User: The target is the WSC domain of a polycystin-1-related protein from Acropora millepora.

Target sequence: VPWLVGCYRYDFDSSIEVSYHLDHAEPFSCVRLCASNESFRYAAVKNGRSCLCLARVEEKNRLNSSFCDVSCSEEMVNFTCGGKNVASVYSTA

Starting antibody Fv: VH: QITLKESGPTLVKPTQTLTLTCTVSGFSVTSYHVHWIRQPPGKALEWLGVILANGIAEYNAAFMSRLTITKDNSKNQVVLTMNNMDPVDTATYYCARLPTAIYSFSYWGQGTLVTVSS VL: DIQMTQSPSSLSASVGDRVTITCKASQDVIYYFAWYQQKPGKAPKLLIYDATNRATGVPDRFSGSGYGTDFTFTISSLQPEDIATYFCQQLFGDPFTFGQGTKLEIK

Co-folded model of the target and the binder:
Amino acid sequence: VPWLVGCYRYDFDSSIEVSYHLDHAEPFSCVRLCASNESFRYAAVKNGRSCLCLARVEEKNRLNSSFCDVSCSEEMVNFTCGGKNVASVYSTA
Amino acid sequence: QITLKESGPTLVKPTQTLTLTCTVSGFSVTSYHVHWIRQPPGKALEWLGVILANGIAEYNAAFMSRLTITKDNSKNQVVLTMNNMDPVDTATYYCARLPTAIYSFSYWGQGTLVTVSS
Amino acid sequence: DIQMTQSPSSLSASVGDRVTITCKASQDVIYYFAWYQQKPGKAPKLLIYDATNRATGVPDRFSGSGYGTDFTFTISSLQPEDIATYFCQQLFGDPFTFGQGTKLEIK
């Protein structure tokens, strides 16, 4: 089960390592994709279906969870899939 | 048209539990987050917490020991419960919503004044 | 918590005057910042979001500027209907916090 770390702004271009487009808005696929490289400790889901793999996150970029207001697919009701200029960040561990 | 409306008792005695209901229309509580904010008379607004569309609630740490926010999706209602009320909790209580893509409260209920006194 | 220090706490001005209110955040809030108008007995009304953007339907005499810790709200030409209390708010830190307000009166 993906472990939600928080809702983060992502205007730090230097921390974007790899990105993927998900077939469905859900964090499990993003976590699996990012976990394939042990240096990616975080999987960030934004705009529903964009997946970013990150080595680290900055706590200064953490925002209130309500900023992540994009729902995942209907099957993932207990998860969030980002928002405007923010990502839902999950642990790959 | 988006509206939020707070309802509940206007007078509560010290130590009692306050229960307020926010009834919303024009959007579903399964799709949008709803916040509670209060304003003591003549003082600044205080953010109390939020219930997310997915049903998880998050609270201002100053209130979390006695505050619970829940929702009833079928009635499109959000419920604030605050235990152990004290006269300092006298305030107008609002429910409010952040619109998607605007990081500011643009939709507010009319508010309900709750007085805590013997 | 991030403290929001608002100045002045009250002011009086004449119709047509330029009015300026400032707000200082105790920590960097970037642009996660808003200004609200509140008339007695009413809920706050959002005027400015993201520090500089006017909300829908807000007259262009209202403006906001600033980034980081120092924010300014301006009414370019005060109108009689602008009598209200004005609040700043930060939305970067947890919890969200508000200034105590500036009460604006017409001379």

Advisor: All structures and binding outcomes here are predictions, and none comes from a measurement.

User: In the first round, VL F92E (numbering sequentially along each chain) replaces a ring that rests on target L63. Is it correct to say that it outperforms the start?

Advisor: No, predicted binding is on par, so the start stays. The glutamate only grazes target K60, R62 and L63, which suggests the ring is dispensable in this setting.

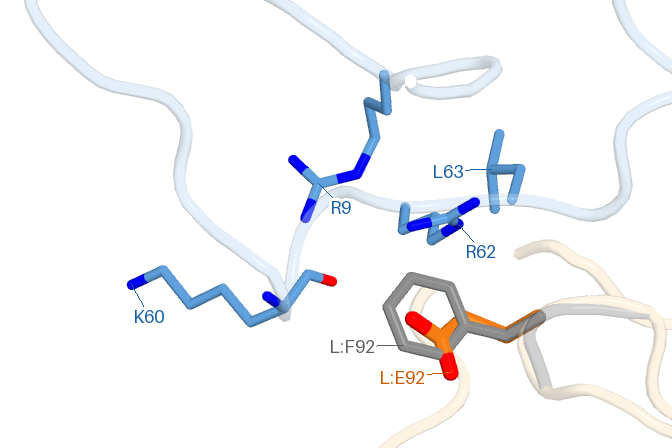
VL F92E near target R9, K60, R62 and L63, with the old side chain gray, the new one orange and target residues blue. Here and below, any dashes link polar atoms that lie close in one sampled model; the text counts only contacts that most of the models share.

User: I'm thinking about VH T100K, where the threonine hydrogen-bonds to target D69. Worth it?

Advisor: Not for binding; no difference is expected. Lysine bonds to the backbone of target D69 without forming a salt bridge, so its charge seems to add little.

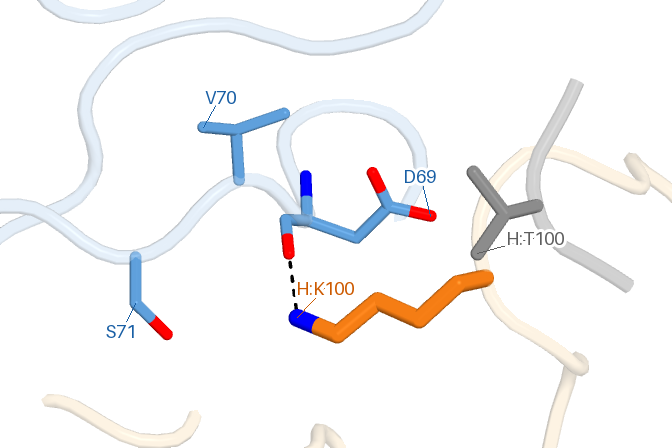
VH T100K beside target D69, V70 and S71.

User: VH A53, in CDR-H2, has no stable contact with the target. Is VH A53M likely to gain or lose affinity?

Advisor: It is predicted to gain, and becomes the best design so far. Methionine lies against target D69, S71 and T80. Its long, flexible side chain probably covers surface that alanine cannot reach, outweighing a lost hydrogen bond between VH T100 and target D69.

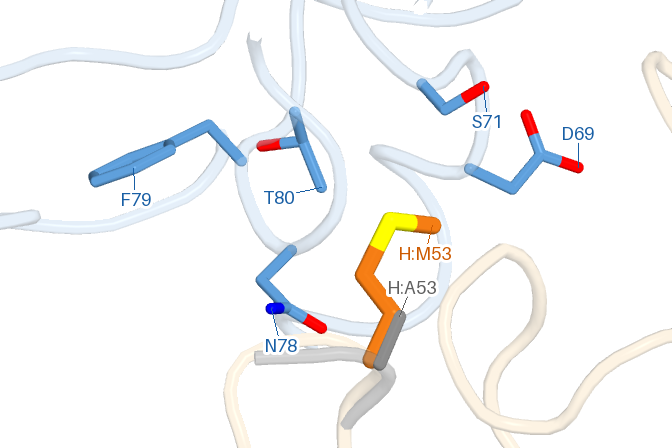
VH A53M among target D69, S71, N78, F79 and T80, with the old binder laid onto the new pose.

User: VH T30, in CDR-H1, touches target V77. Where does VH T30Y land relative to the best design so far?

Advisor: Above it in predicted binding, so it is carried forward with VH M53. Tyrosine spans target V77 and N78, and a hydrogen bond appears between the backbones of VH N54 and target N78. The broad ring may help seat this target loop.

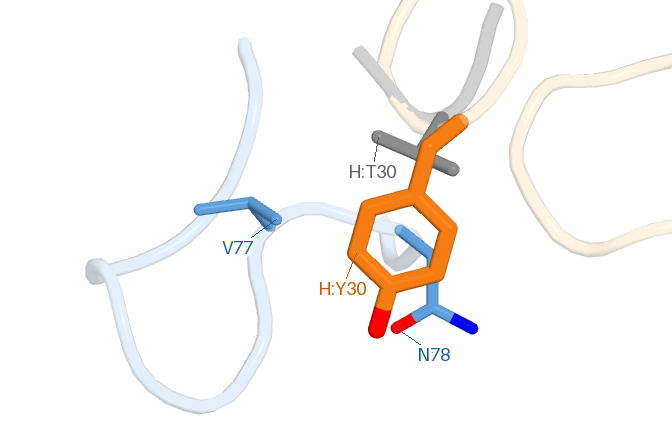
VH T30Y beside target V77 and N78.

User: The backbone of VH S31 bonds to target S71. Does VH S31R outperform the best design so far?

Advisor: No, it is predicted to be level, and serine stays. Arginine hydrogen-bonds to target S71 and touches V77, but the cost of ordering such a flexible side chain may cancel the benefit.

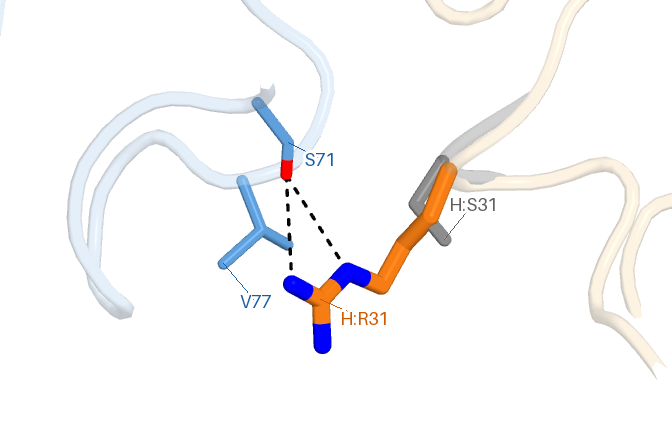
VH S31R beside target S71 and V77.

User: VH A101 touches target K84, and its backbone bonds to target D69. Is VH A101G worthwhile?

Advisor: Not for binding, which is expected to hold. Glycine keeps the backbone bond, while the K84 contact and a salt bridge from VL D50 to target K84 disappear. The methyl group appears to matter little.

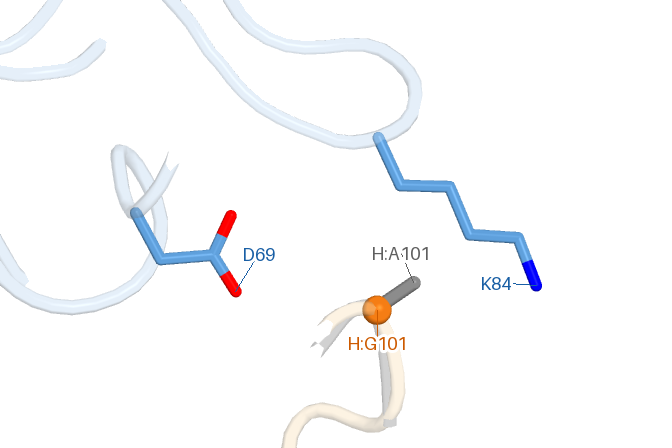
VH A101G near target D69 and K84.

User: VH H35 hydrogen-bonds to target S66. Assess whether VH H35Y is likely to gain or lose affinity.

Advisor: A large loss is predicted. Tyrosine still bonds to target S66 and presses against it, but VH Y30, M53 and N54 all lose contacts with target N78. The larger ring probably shifts the fit enough to disturb that other patch.

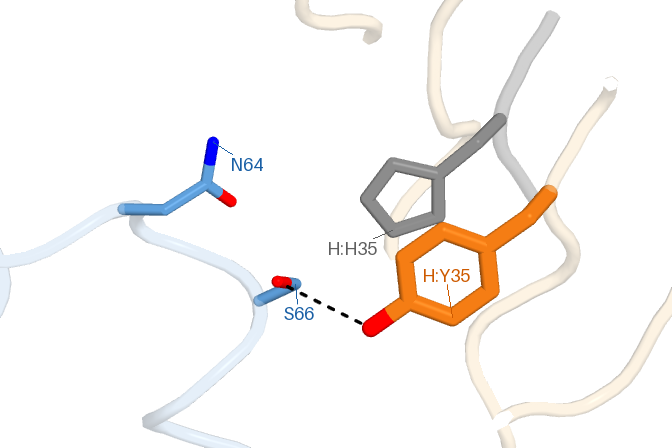
VH H35Y beside target N64 and S66.

User: VH L98 only brushes target S66. Where does VH L98H land?

Advisor: On par in the predictions, so leucine stays. Histidine bonds to the backbone of target S66 and touches D69, while VH H35 and L52 lose their contacts with S66. It looks like an even trade.

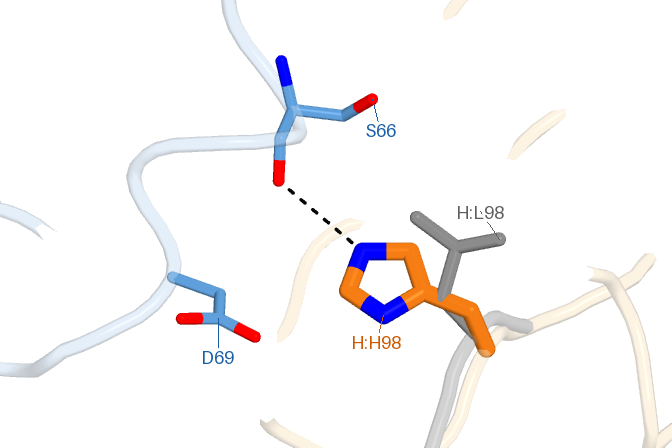
VH L98H near target S66 and D69.

User: VH L52 sits against target S65 and S66. Is it correct that VH L52W beats the best design so far?

Advisor: No, it is predicted to bind far worse. The modelled complex is too uncertain to describe its contacts. One plausible reading is that tryptophan is too bulky for the space leucine occupies.

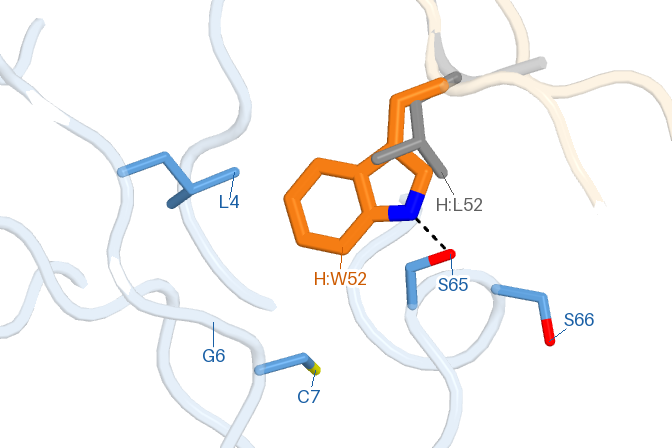
VH L52W with target L4, G6, C7, S65 and S66.

User: VH Y103 lies against target F67 and K84 and bonds to both backbones. Is VH Y103R worth making?

Advisor: Not for binding; no shift is expected. Arginine still lies against both residues but loses those bonds and brings a like charge near target K84. New hydrogen bonds from VH T100 to target F67 and D69 may compensate.

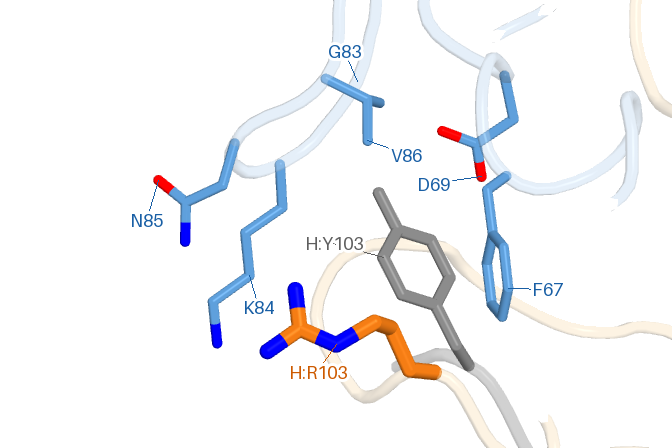
VH Y103R near target F67, D69 and G83 through V86.

User: Back at VH A101, with its target K84 contact and backbone bond to D69, would VH A101E gain or lose affinity?

Advisor: Likely neither; predicted affinity holds, and alanine stays. The glutamate's backbone bonds to target K84, but its side chain forms no salt bridge. As with glycine, the position seems to work mainly through its backbone.

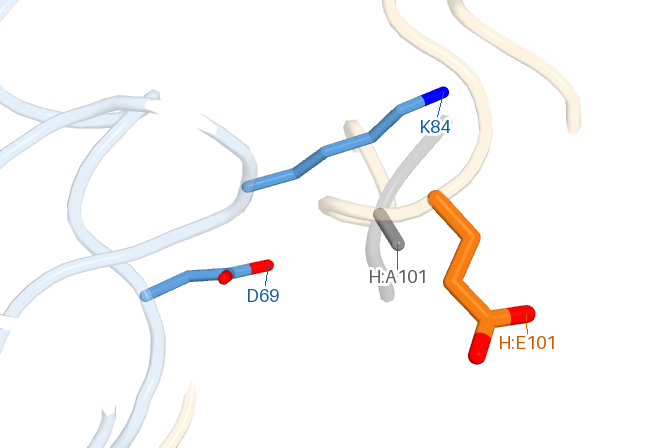
VH A101E near target D69 and K84.

User: VL I30, in CDR-L1, just grazes target R9. Where does VL I30E land relative to the best design so far?

Advisor: Slightly above it in predicted binding, and the change is kept. Glutamate forms a salt bridge with target R9, and VL F92 now touches that arginine too. Pairing opposite charges probably explains the small gain.

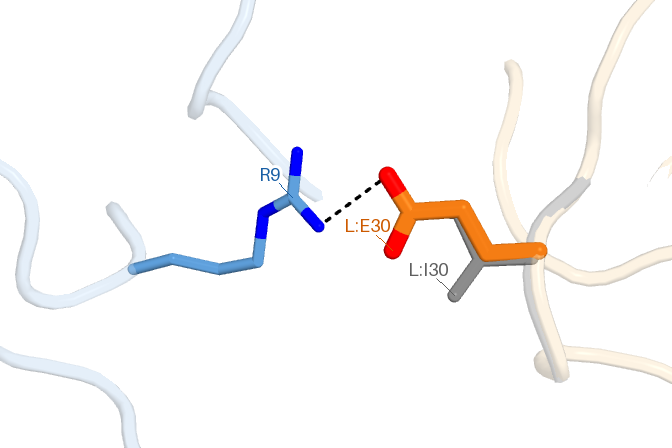
VL I30E beside target R9.

User: VH Y30 covers target V77 and N78. Does going back with VH Y30T outperform the best design so far?

Advisor: No, it is predicted to underperform. Threonine makes only a backbone bond to target N78, VH N54 loses its own, and VH H33 and M53 come away from target D69. This supports the idea that the ring steadies the surrounding patch.

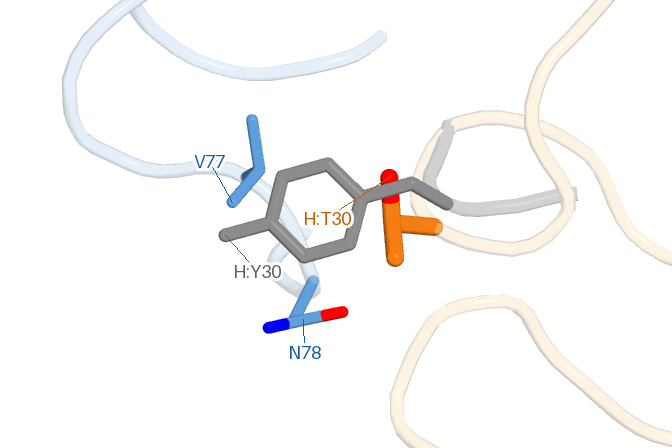
VH Y30T beside target V77 and N78.

User: I'm considering VH Y103K. The tyrosine now touches target F67 and K84 and bonds to the K84 backbone. Worth it?

Advisor: Not for binding, which is predicted to stay level. Lysine keeps the contact with target F67 and the backbone bond. Together with the arginine result, this suggests a long side chain can stand in for the ring.

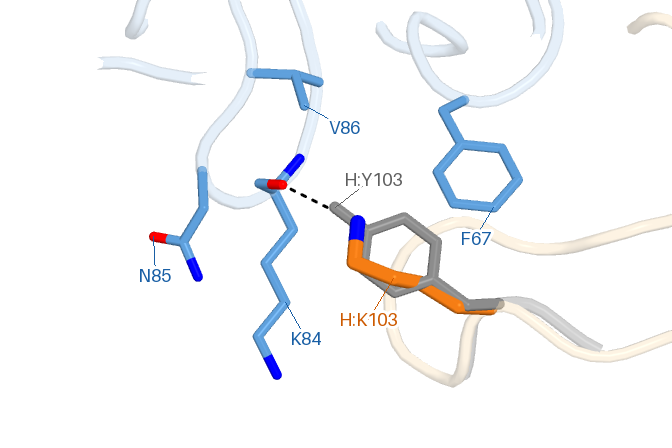
VH Y103K near target F67, K84, N85 and V86.

User: VH N54 shares a backbone hydrogen bond with target N78. Assess the likely effect of VH N54E on affinity.

Advisor: It is predicted to lose affinity. Glutamate keeps that bond, touches target F79 and T80, and hydrogen-bonds to T80, so the contacts do not explain the loss. Partly burying a charge without an opposite partner may be the cost.

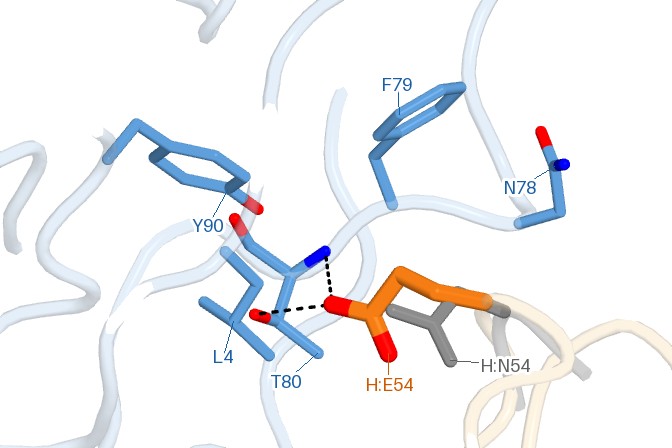
VH N54E among target L4, N78, F79, T80 and Y90.

User: VH Y30A removes the ring lying on target V77 and N78. Where does it land?

Advisor: Below the best design so far in predicted binding. Alanine makes no lasting contact, and target N78 loses its contact with VH M53 and its backbone bond to VH N54. Like threonine, alanine seems too small to support this loop.

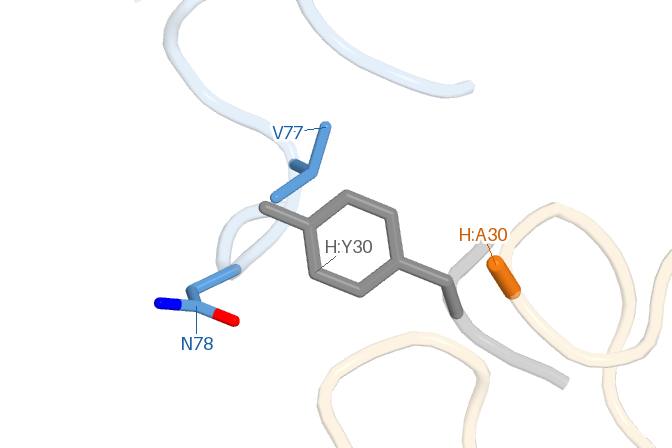
VH Y30A beside target V77 and N78.

User: VL F92 now touches both target R9 and L63. Is it correct that VL F92E outperforms the best design so far?

Advisor: No, this time it is predicted to bind worse. Glutamate forms a salt bridge with target R9 but leaves L63, and VH Y103 loses its packing against target F67 and K84. With VL E30 already paired to R9, a second acid may add too little to replace the ring, although the VH changes also separate this round from the first.

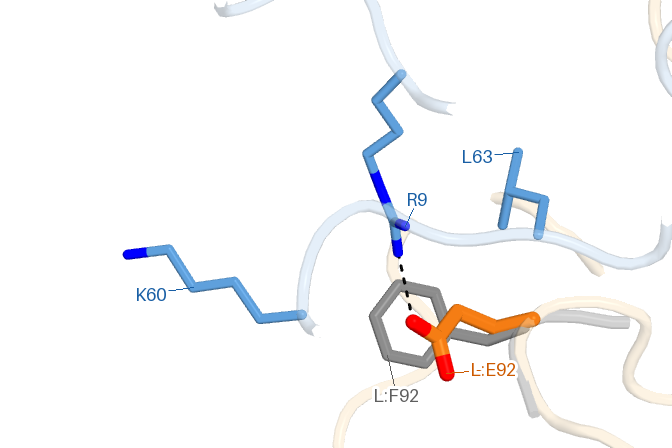
VL F92E near target R9, K60 and L63.

User: VH T100 now rests on target F67. Is VH T100W worth a try?

Advisor: Not for binding; the prediction is about the same. Tryptophan also rests on target F67, while VH Y103 stops packing against F67 and K84. The extra bulk apparently just redistributes contact.

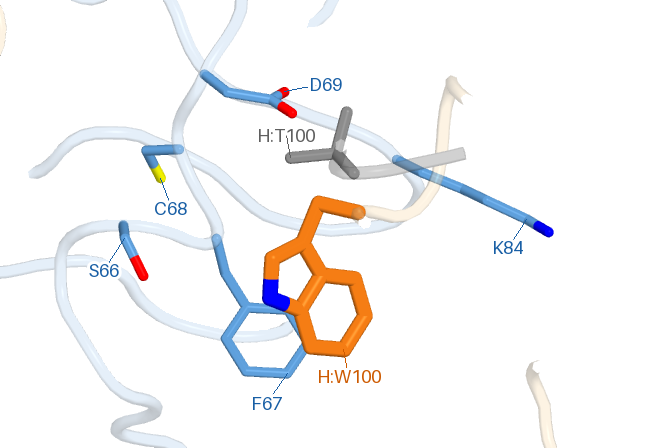
VH T100W near target S66 through D69 and K84.

User: Returning to VH N54 and its backbone bond with target N78, is VH N54Q likely to gain or lose affinity?

Advisor: Likely neither; affinity is predicted to hold, and asparagine stays. Glutamine keeps the backbone bond, touches target F79 and hydrogen-bonds to T80. It resembles glutamate in size and contacts, which points to charge as the likely problem with VH N54E.

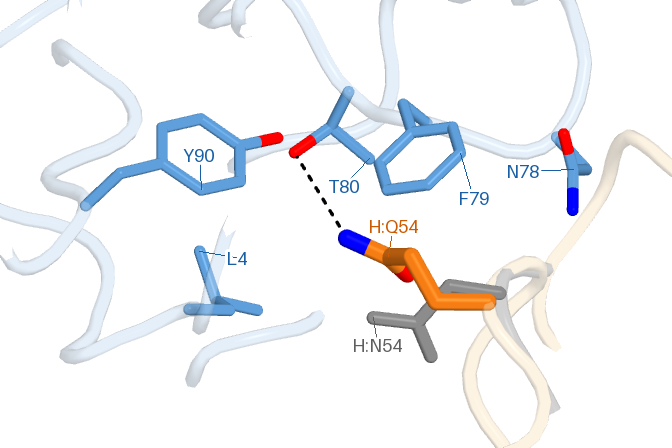
VH N54Q among target L4, N78, F79, T80 and Y90.

User: Which design is best overall?

Advisor: VH T30Y + VH A53M + VL I30E, which is predicted to bind far better than the start and has a confidently modelled interface.

Its sequence: VH: QITLKESGPTLVKPTQTLTLTCTVSGFSVYSYHVHWIRQPPGKALEWLGVILMNGIAEYNAAFMSRLTITKDNSKNQVVLTMNNMDPVDTATYYCARLPTAIYSFSYWGQGTLVTVSS VL: DIQMTQSPSSLSASVGDRVTITCKASQDVEYYFAWYQQKPGKAPKLLIYDATNRATGVPDRFSGSGYGTDFTFTISSLQPEDIATYFCQQLFGDPFTFGQGTKLEIK

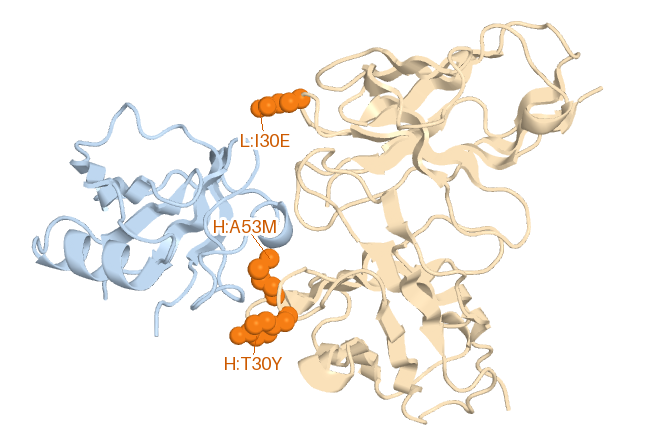
The whole final complex, with the target pale blue, the binder pale orange and the side chains that differ from the start as orange spheres.

User: What does this target want from a binder?

Advisor: The predictions favor a close fit around target S65 and S66, with histidine at VH 35 and leucine at VH 52. Next to them, target F67 meets a largely aromatic and hydrophobic group: VL Y32, L91 and F96, and VH Y103, where lysine or arginine also serves.

The predicted gains come from extending that interface. Methionine at VH 53 reaches target D69, S71, N78 and T80, and a tyrosine ring at VH 30 covers target V77 and N78. Glutamate at VL 30 adds a little by pairing with target R9, with phenylalanine alongside at VL 92. VH 54 favors a neutral amide, while VH 31, 98, 100 and 101 tolerate the changes tried without benefiting.

Above all, the predictions argue against larger aromatic rings at VH 35 and 52. They also disfavor small side chains at VH 30, an acid at VH 54, and a second acid at VL 92 once VL 30 carries one.